# Fitting a minibinder to the surface of VPS25

How can a small helical protein grip a surface that mixes oily rings with polar and charged groups? The site considered here, on vacuolar protein-sorting-associated protein 25 (VPS25) from Eumetazoa, sets tryptophan, phenylalanine and proline beside glutamine, asparagine and lysine. A binder must cover the rings without burying polar groups that have no partner.

Target sequence: MVDFDWPWQYKFPPFFTIQPNIETFKKQLEAWCSLVLDYQRHIKQYTLDVTEAQNSELFYNKQLNRRLSLEAIYVVLDELKRRGNLEWKDKSKKSCTLIWRTPAEWGKIIYNWICSRAMNNTVCTLFELSDGEDSEGQEFHGLDKEILIRALKSLESEGKAEFMVFDGSEGVKFF

Starting binder, 76 residues: MKKELIEALLEAVKQYEKVNKEDYDEFLGIPFEEWKKLSGEEKIELLLKAIKDKDNKEKRLYAEWVLGVDEEEAEQ

The two are predicted to dock like this:
Amino acid sequence: MVDFDWPWQYKFPPFFTIQPNIETFKKQLEAWCSLVLDYQRHIKQYTLDVTEAQNSELFYNKQLNRRLSLEAIYVVLDELKRRGNLEWKDKSKKSCTLIWRTPAEWGKIIYNWICSRAMNNTVCTLFELSDGEDSEGQEFHGLDKEILIRALKSLESEGKAEFMVFDGSEGVKFF
Amino acid sequence: MKKELIEALLEAVKQYEKVNKEDYDEFLGIPFEEWKKLSGEEKIELLLKAIKDKDNKEKRLYAEWVLGVDEEEAEQ
């Protein structure tokens, strides 16, 4: 099943308005941070464009006719950055990369898949890992190229992979 | 219940009502016009009772949200 399991807060209209009570706001912010990560992970979108997100079902519940304001969206995204779960692409804060796994954690997932397919000592292109037919269904399929490279470099630092040029394109050999 | 806690809960209710008036048409099963006639203490009692309502999860979660506390904190 691929349908997203929306949390109870998403169906609760006050969730879409920054709450003035400090204790309630802390709970609200925690719930939004979790929701952003869980939803984007579910749809496998590792980048988020703020303008597009304002109108997405993540921040706009059409059934309730409620949306999180732009100001509130930035409160949530800035908290995700503070927690290490988000990196802004530049100073304009129009686009960001979501980070729910460390490079080492992504590397382990990729390496386990390579080993499960007995693909050690063969060369894979970055495209085959992220967009290839054989990797369909894997959590890393569709992973942002920047994050994928960081994961592979983590494996390289462990001696489990090596970057190389293969047939005129970038590749990686797993050991 | 300590006076400082009661004052914090009263403020929480007041703050919630200011920003969420559209959501009060039917809160805790009480129309907003009747709800706003209640004293702050009466509102707190209803909300604290709702937090302890084992048969209505939605009311419990709403009340915890309004007061900024959970069931354990409310029992203090």

All structures and binding effects here are a model's predictions, plausible perhaps, but not measured.

At the start, binder helix 1 lies along the target's Pro14 to Asn21 stretch, and binder Asp23 forms a salt bridge with target Arg66. Helix 5 faces target Trp8 and Phe12, and its Trp65 also reaches target Phe15, Gln19, Thr24 and Gln28. Each step mutates the best design so far, and mutations always refer to the binder.

## 1. Tyr16Ala and Leu61Phe

Tyr16, in helix 1, packs against target Pro14, while Leu61, in helix 5, rests on target Trp8. With this pair, the binder is predicted to bind worse, so the starting design stays.

The model cannot place the variant with confidence. Removing one ring and adding another may spoil the fit, but either mutation could be responsible.

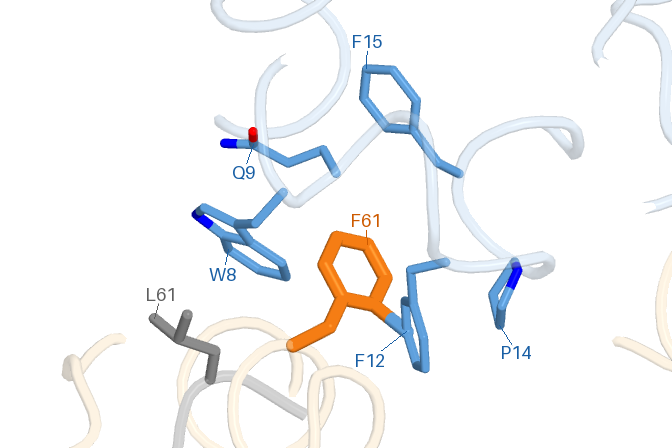
Leu61Phe, with the old side chain gray, the new one orange and target residues, including Trp8 and Phe12, blue. Only one of the repeated predictions is pictured each time, with dashes for its possible hydrogen bonds; some don't hold up in repeat predictions, and the text doesn't count them.

## 2. Ala8Lys and Tyr62Glu

Ala8, in helix 1, has no stable contact with the target, and Tyr62, in helix 5, leans on target Phe12. The variant is predicted to enhance affinity and becomes the best design so far.

Lys8 grazes target Glu23, and Glu62 still lies against Phe12. Attraction between the lysine and the target's glutamate may help, but the contact is marginal and neither mutation can be credited alone.

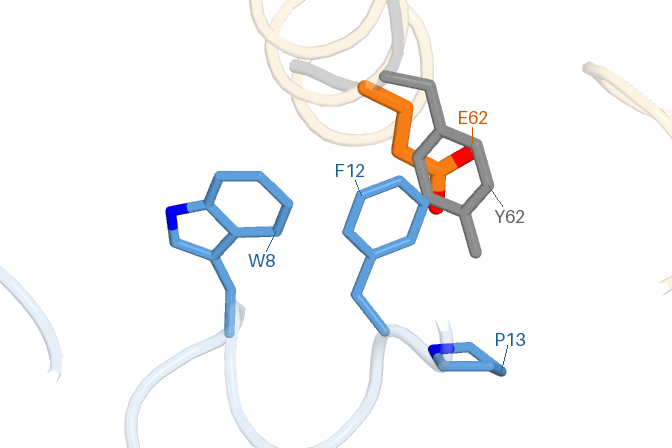
Tyr62Glu beside target Trp8, Phe12 and Pro13.

## 3. Val66Thr

Val66, in helix 5, just brushes target Thr24. Against the best design so far, Val66Thr is computed to be weaker, and valine stays.

Threonine makes no lasting contact with the target. It has nearly valine's shape, with a hydroxyl replacing a methyl, so this position may prefer a nonpolar group.

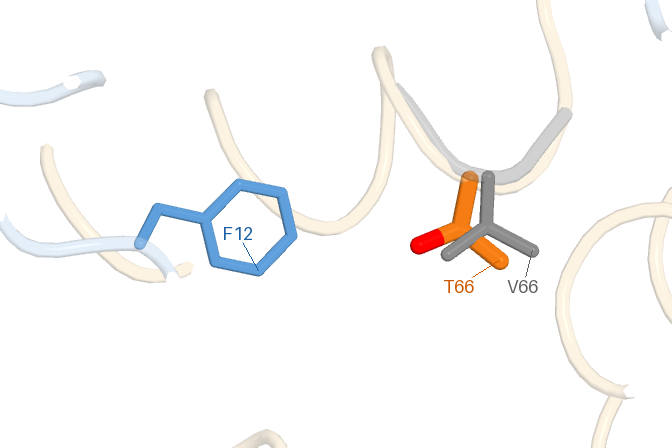
Val66Thr with target Phe12.

## 4. Leu61Asn

Leu61 sits against the indole ring of target Trp8. With Leu61Asn, the binder ends up with better predicted binding, and the mutation is carried forward.

Asparagine packs against the same ring. An amide can lie on an aromatic face while staying partly hydrated, but the unchanged contact does not explain the gain.

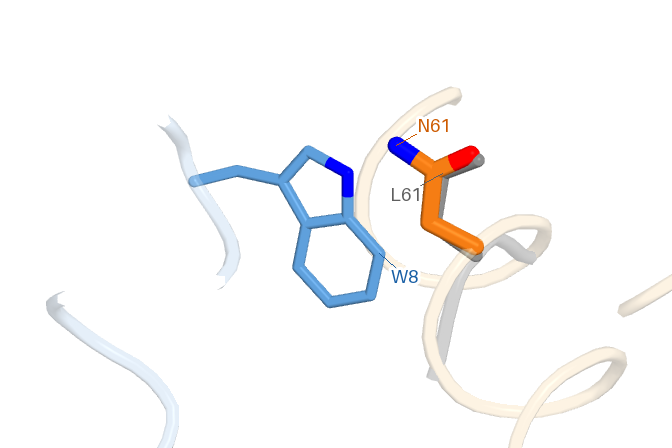
Leu61Asn beside target Trp8.

## 5. Gln15Arg, Tyr16Val, Asp25Ala and Asp70Gly

Gln15, in helix 1, packs against target Pro20 and Asn21 and hydrogen-bonds to the latter, while Tyr16 covers target Pro14. Asp25, in helix 2, has no regular partner on the target, and the loop residue Asp70 skims target Lys27. The model classes this variant as affinity-lowering, and it is set aside.

Arg15 keeps the hydrogen bond and Pro20 but no longer packs against Asn21. Val16 leaves Pro14, and neither Ala25 nor Gly70 holds the target. Binder Ala12 gains a backbone hydrogen bond to Asn21, and binder Asp23 meets target Pro13 and Pro14, apparently without making up for the losses.

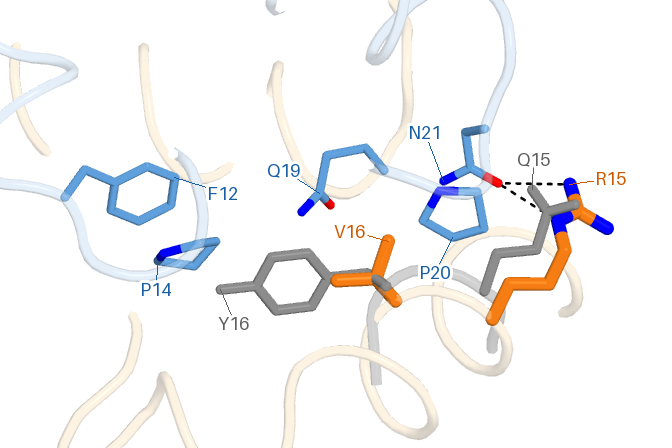
Gln15Arg and Tyr16Val near target Pro14, Pro20 and Asn21.

## 6. Gln15Glu and Tyr16Asn

These neighbors together span target Pro14, Pro20 and Asn21. Compared with the best design so far, the double mutant is expected to be weaker and is not kept.

Glu15 retains only Pro20, and Asn16 merely grazes target Gln19. Binder Asp23 again settles against the target's Pro13 and Pro14. Both mutated positions lose contacts, so this step cannot apportion the cost.

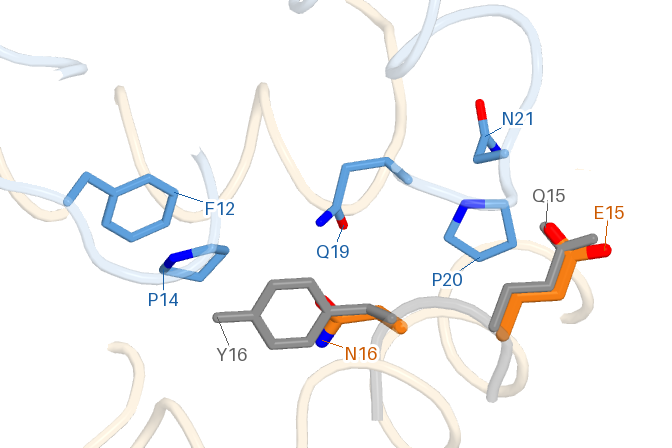
Gln15Glu and Tyr16Asn near target Pro14, Gln19, Pro20 and Asn21.

## 7. Tyr16Asn

Now only the tyrosine on target Pro14 changes. As for Tyr16Asn alone, the binder is modelled as binding worse, and tyrosine remains.

Asn16 has no steady partner, and binder Gln15 stops packing against target Asn21, although binder Asp23 picks up Pro13 and Pro14. Aromatic faces stack well on proline rings, and asparagine is probably too short and polar to do that job here.

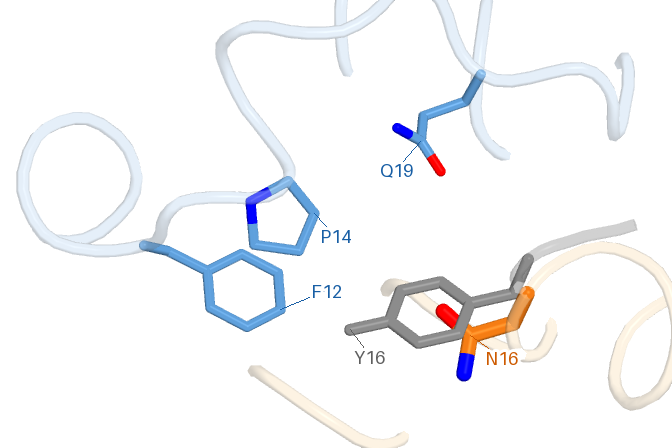
Tyr16Asn near target Phe12, Pro14 and Gln19.

## 8. Gln15Glu

This mutation keeps the shape of Gln15, the partner of target Pro20 and Asn21, but adds a negative charge. The variant is predicted to lower affinity and is dropped.

Glu15 preserves the packing and the hydrogen bond, and binder Asp23 gains packing against target Arg66, so the contacts do not account for the result. One possibility is that a carboxylate costs more to strip of water than a neutral amide.

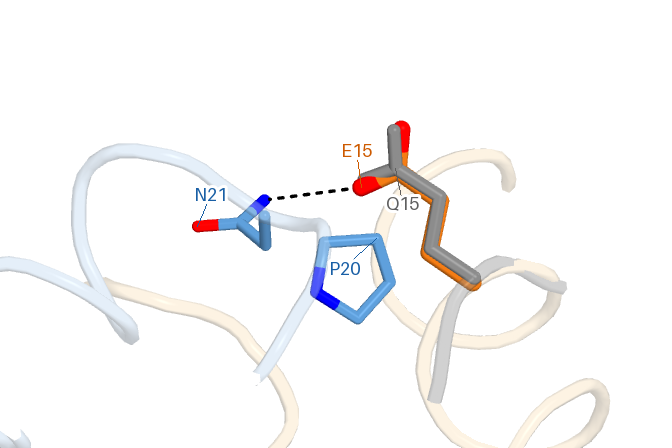
Gln15Glu beside target Pro20 and Asn21.

## 9. Tyr16Met and Asn61Leu

Tyr16 lies on target Pro14, and Asn61 on target Trp8. Relative to the best design so far, predicted binding is much weaker, and neither mutation is retained.

Leu61 still meets Trp8, but Met16 finds no stable contact. Binder Gln15 loses its packing against target Asn21, while binder Asp23 gains target Pro13. A flexible hydrophobic chain seems a poor substitute for the ring, though undoing step 4 may also contribute.

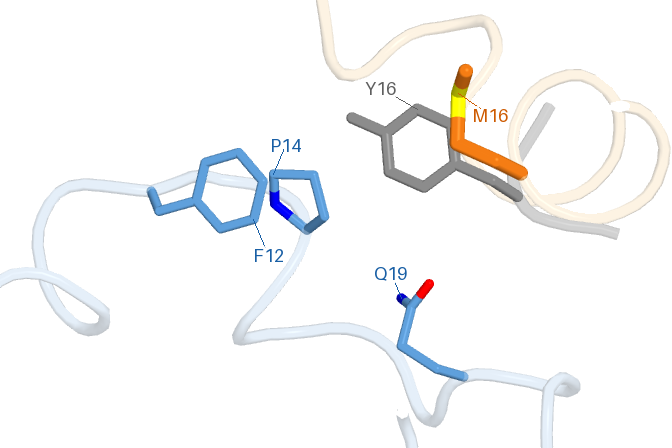
Tyr16Met near target Phe12, Pro14 and Gln19.

## 10. Gly68His

Gly68, in the loop after helix 5, lightly touches target Asn21, Glu23 and Thr24. With Gly68His, the binder is expected to bind far worse, so glycine stays.

Histidine packs against and hydrogen-bonds to Asn21 and Thr24, and binder Phe27 and Glu62 reach target Phe12 and Trp8, respectively. However, binder Asn20 loses its hydrogen bond to target Gln19, and binder Trp65 loses its packing on target Pro14. The added bulk may push the binder out of register, so new contacts need not mean a better fit.

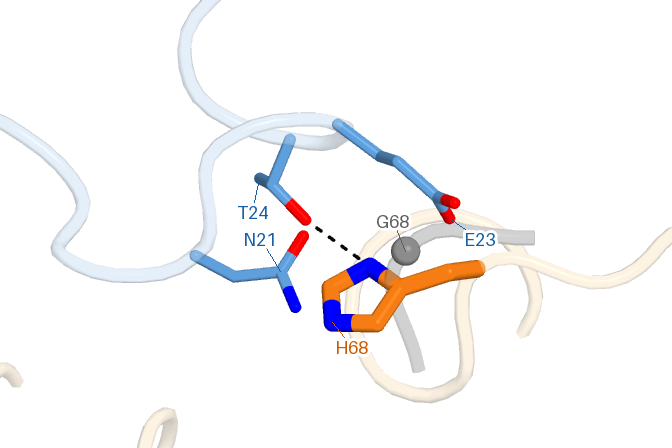
Gly68His beside target Asn21, Glu23 and Thr24.

## 11. Gln15Asn

The amide of Gln15, which reaches target Asn21 alongside Pro20, is kept on a chain one carbon shorter. The model labels this variant affinity-lowering, and it is discarded.

Asn15 touches Pro20 but loses Asn21, and binder Trp65 slips off target Pro14. Reach appears to matter as well as chemistry.

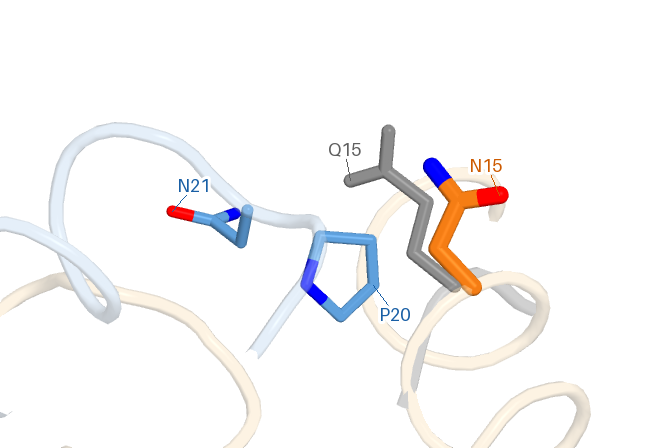
Gln15Asn beside target Pro20 and Asn21.

## 12. Glu62Phe

Glu62 lies against target Phe12. Set against the best design so far, Glu62Phe is computed to be stronger and takes its place.

Phe62 keeps that partner, and binder Asp23 gains target Pro13. A nonpolar ring plausibly suits Phe12 better than a carboxylate does. Tyrosine also offered a ring, but its replacement in step 2 came with Ala8Lys, so that step did not isolate a preference for glutamate.

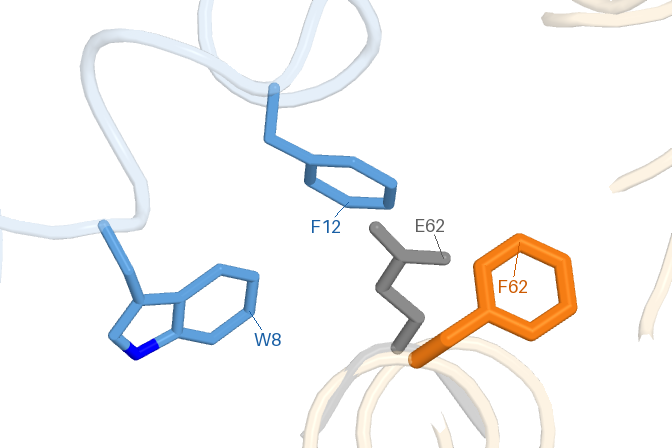
Glu62Phe beside target Trp8 and Phe12.

## 13. Gln15Arg, Phe62Trp, Val66Pro and Leu67Asn

Gln15 holds target Pro20 and Asn21, and Phe62 covers target Phe12. In helix 5, Val66 and Leu67 brush target Thr24, with Leu67 also skimming Asn21. With these mutations, the binder ends up with far worse predicted binding, and all are rejected.

No reliable binding arrangement emerges. Proline lacks the backbone NH that a helix needs and could distort the segment carrying binder Trp65, but it is only one suspect.

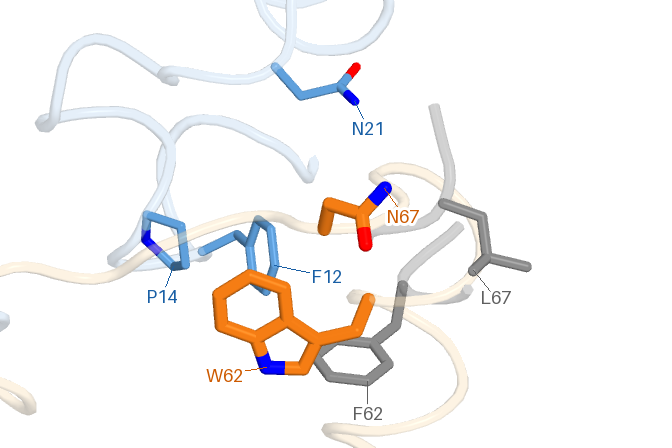
Phe62Trp and Leu67Asn with target Phe12, Pro14 and Asn21.

## 14. Ala12Val, Glu64Gln, Leu67Ile and Gly68Arg

Ala12, in helix 1, and Glu64, Leu67 and Gly68, around the end of helix 5, make only glancing contacts, variously with target Asn21, Glu23, Thr24 and Lys27. The variant is predicted to lower affinity sharply and goes no further.

Its position on the target is uncertain. Crowding at 68 would agree with step 10, although the β-branched valine and isoleucine could also disturb their helices.

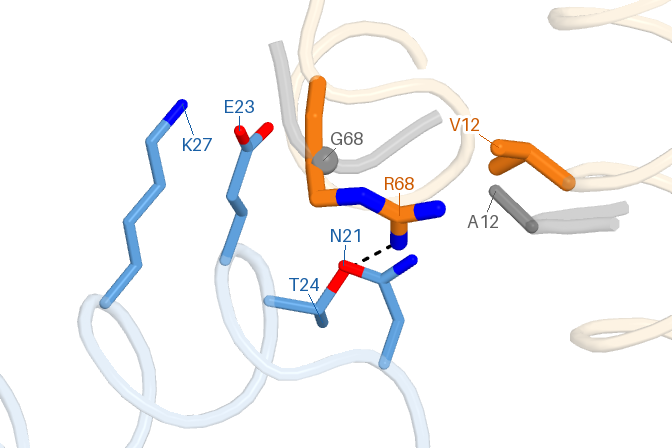
Gly68Arg and Ala12Val with target Asn21, Glu23, Thr24 and Lys27.

## 15. Phe27Trp, Pro31Ser, Asn61Leu and Ala74Leu

Asn61 rests on target Trp8, while Phe27 (helix 2), Pro31 (a loop) and Ala74 (helix 6) have no consistent target contact. Versus the best design so far, this variant is modelled as stronger, and all four mutations are adopted.

Trp27 reaches target Trp8 and Phe12, and Leu61 keeps Trp8, while Ser31 and Leu74 stay off the interface. Binder Glu22 gains a salt bridge to target Arg66, and the backbone of binder Gly68 hydrogen-bonds to target Lys27. The larger indole is an appealing explanation, but it is not tested alone. Leucine's return suggests that the preference at 61 may depend on its surroundings.

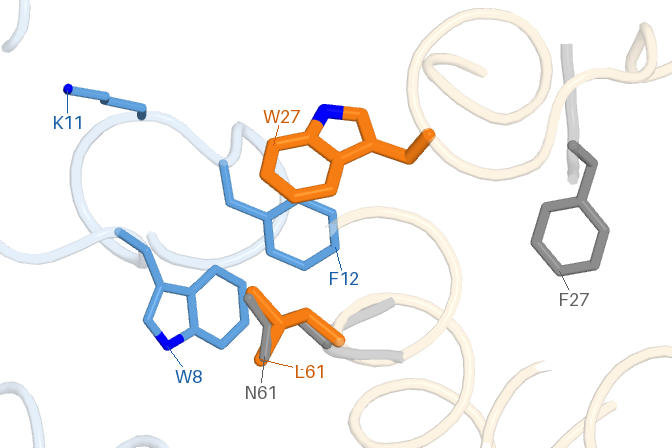
Phe27Trp and Asn61Leu near target Trp8, Lys11 and Phe12, with the old binder laid onto the new pose.

## 16. Tyr16His, Val19Thr, Trp27Met and Phe62Leu

Tyr16 and Val19, in helix 1, cover target Pro14 and Pro20, respectively. Trp27 and Phe62 share target Phe12, and Trp27 also meets Trp8. As for this set, the binder is expected to bind far worse, and the previous design stands.

The model finds no convincing placement. Shrinking or polarizing so many packing residues together probably removes too much nonpolar contact.

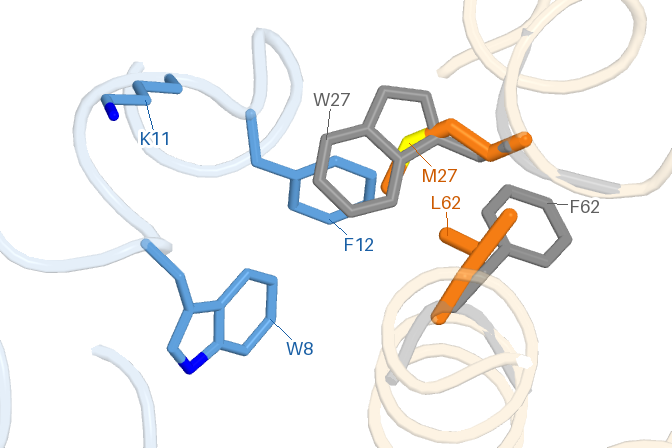
Trp27Met and Phe62Leu near target Trp8, Lys11 and Phe12, with the variant laid onto the earlier design's pose.

## 17. Gln15Tyr

Gln15 still packs against target Pro20 and Asn21, hydrogen-bonding to the asparagine. The variant is computed to be strongly affinity-lowering and is not taken up.

Tyr15 keeps Pro20 but loses Asn21 entirely. The rigid ring presumably cannot put a polar group where glutamine does.

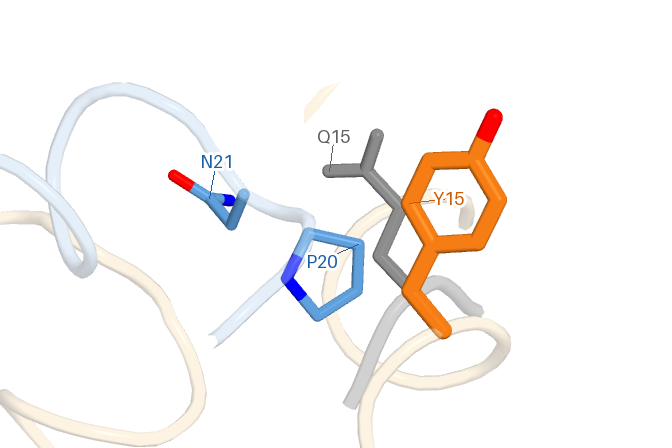
Gln15Tyr beside target Pro20 and Asn21.

## What this target wants

The best design overall comes from step 15. It carries Ala8Lys, Phe27Trp, Pro31Ser, Tyr62Phe and Ala74Leu, and is predicted to bind far better than the start, with a confidently modelled interface.

Final binder: MKKELIEKLLEAVKQYEKVNKEDYDEWLGISFEEWKKLSGEEKIELLLKAIKDKDNKEKRLFAEWVLGVDEEELEQ

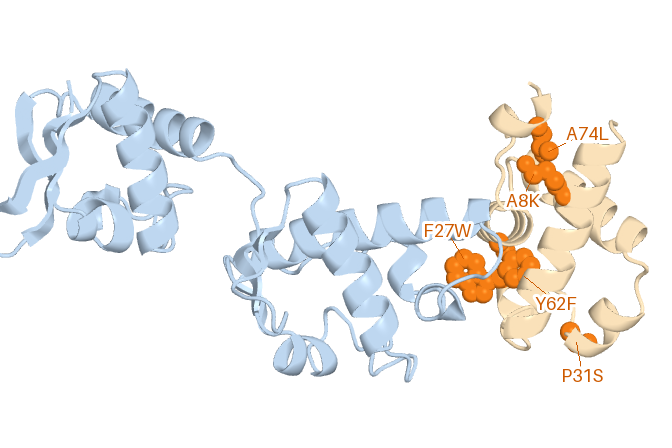
The final complex, with the target pale blue, the binder pale orange and side chains that differ from the start as orange spheres.

The predictions favor covering target Trp8 and Phe12 with rings: binder Phe62, supported by a single mutation, and Trp27, supported only in combination. Position 61 accommodates leucine or asparagine. Binder Trp65 stretches from these aromatics to target Gln19, Thr24 and Gln28 and looks central, though it is never mutated.

Along helix 1, the predictions favor tyrosine at 16 over target Pro14 and glutamine's length and neutral amide at 15 for target Asn21. Binder Val19 covers target Pro20, and binder Asn20 hydrogen-bonds to target Gln19. At the rim, binder Glu22 and Glu73 pair with target Arg66 and Lys27, respectively, though neither salt bridge is tested directly.

The predictions argue against giving up the tyrosine at 16, changing the size or charge of Gln15, putting threonine or proline at 66, or replacing Gly68 with a bulky residue, even one that makes hydrogen bonds of its own.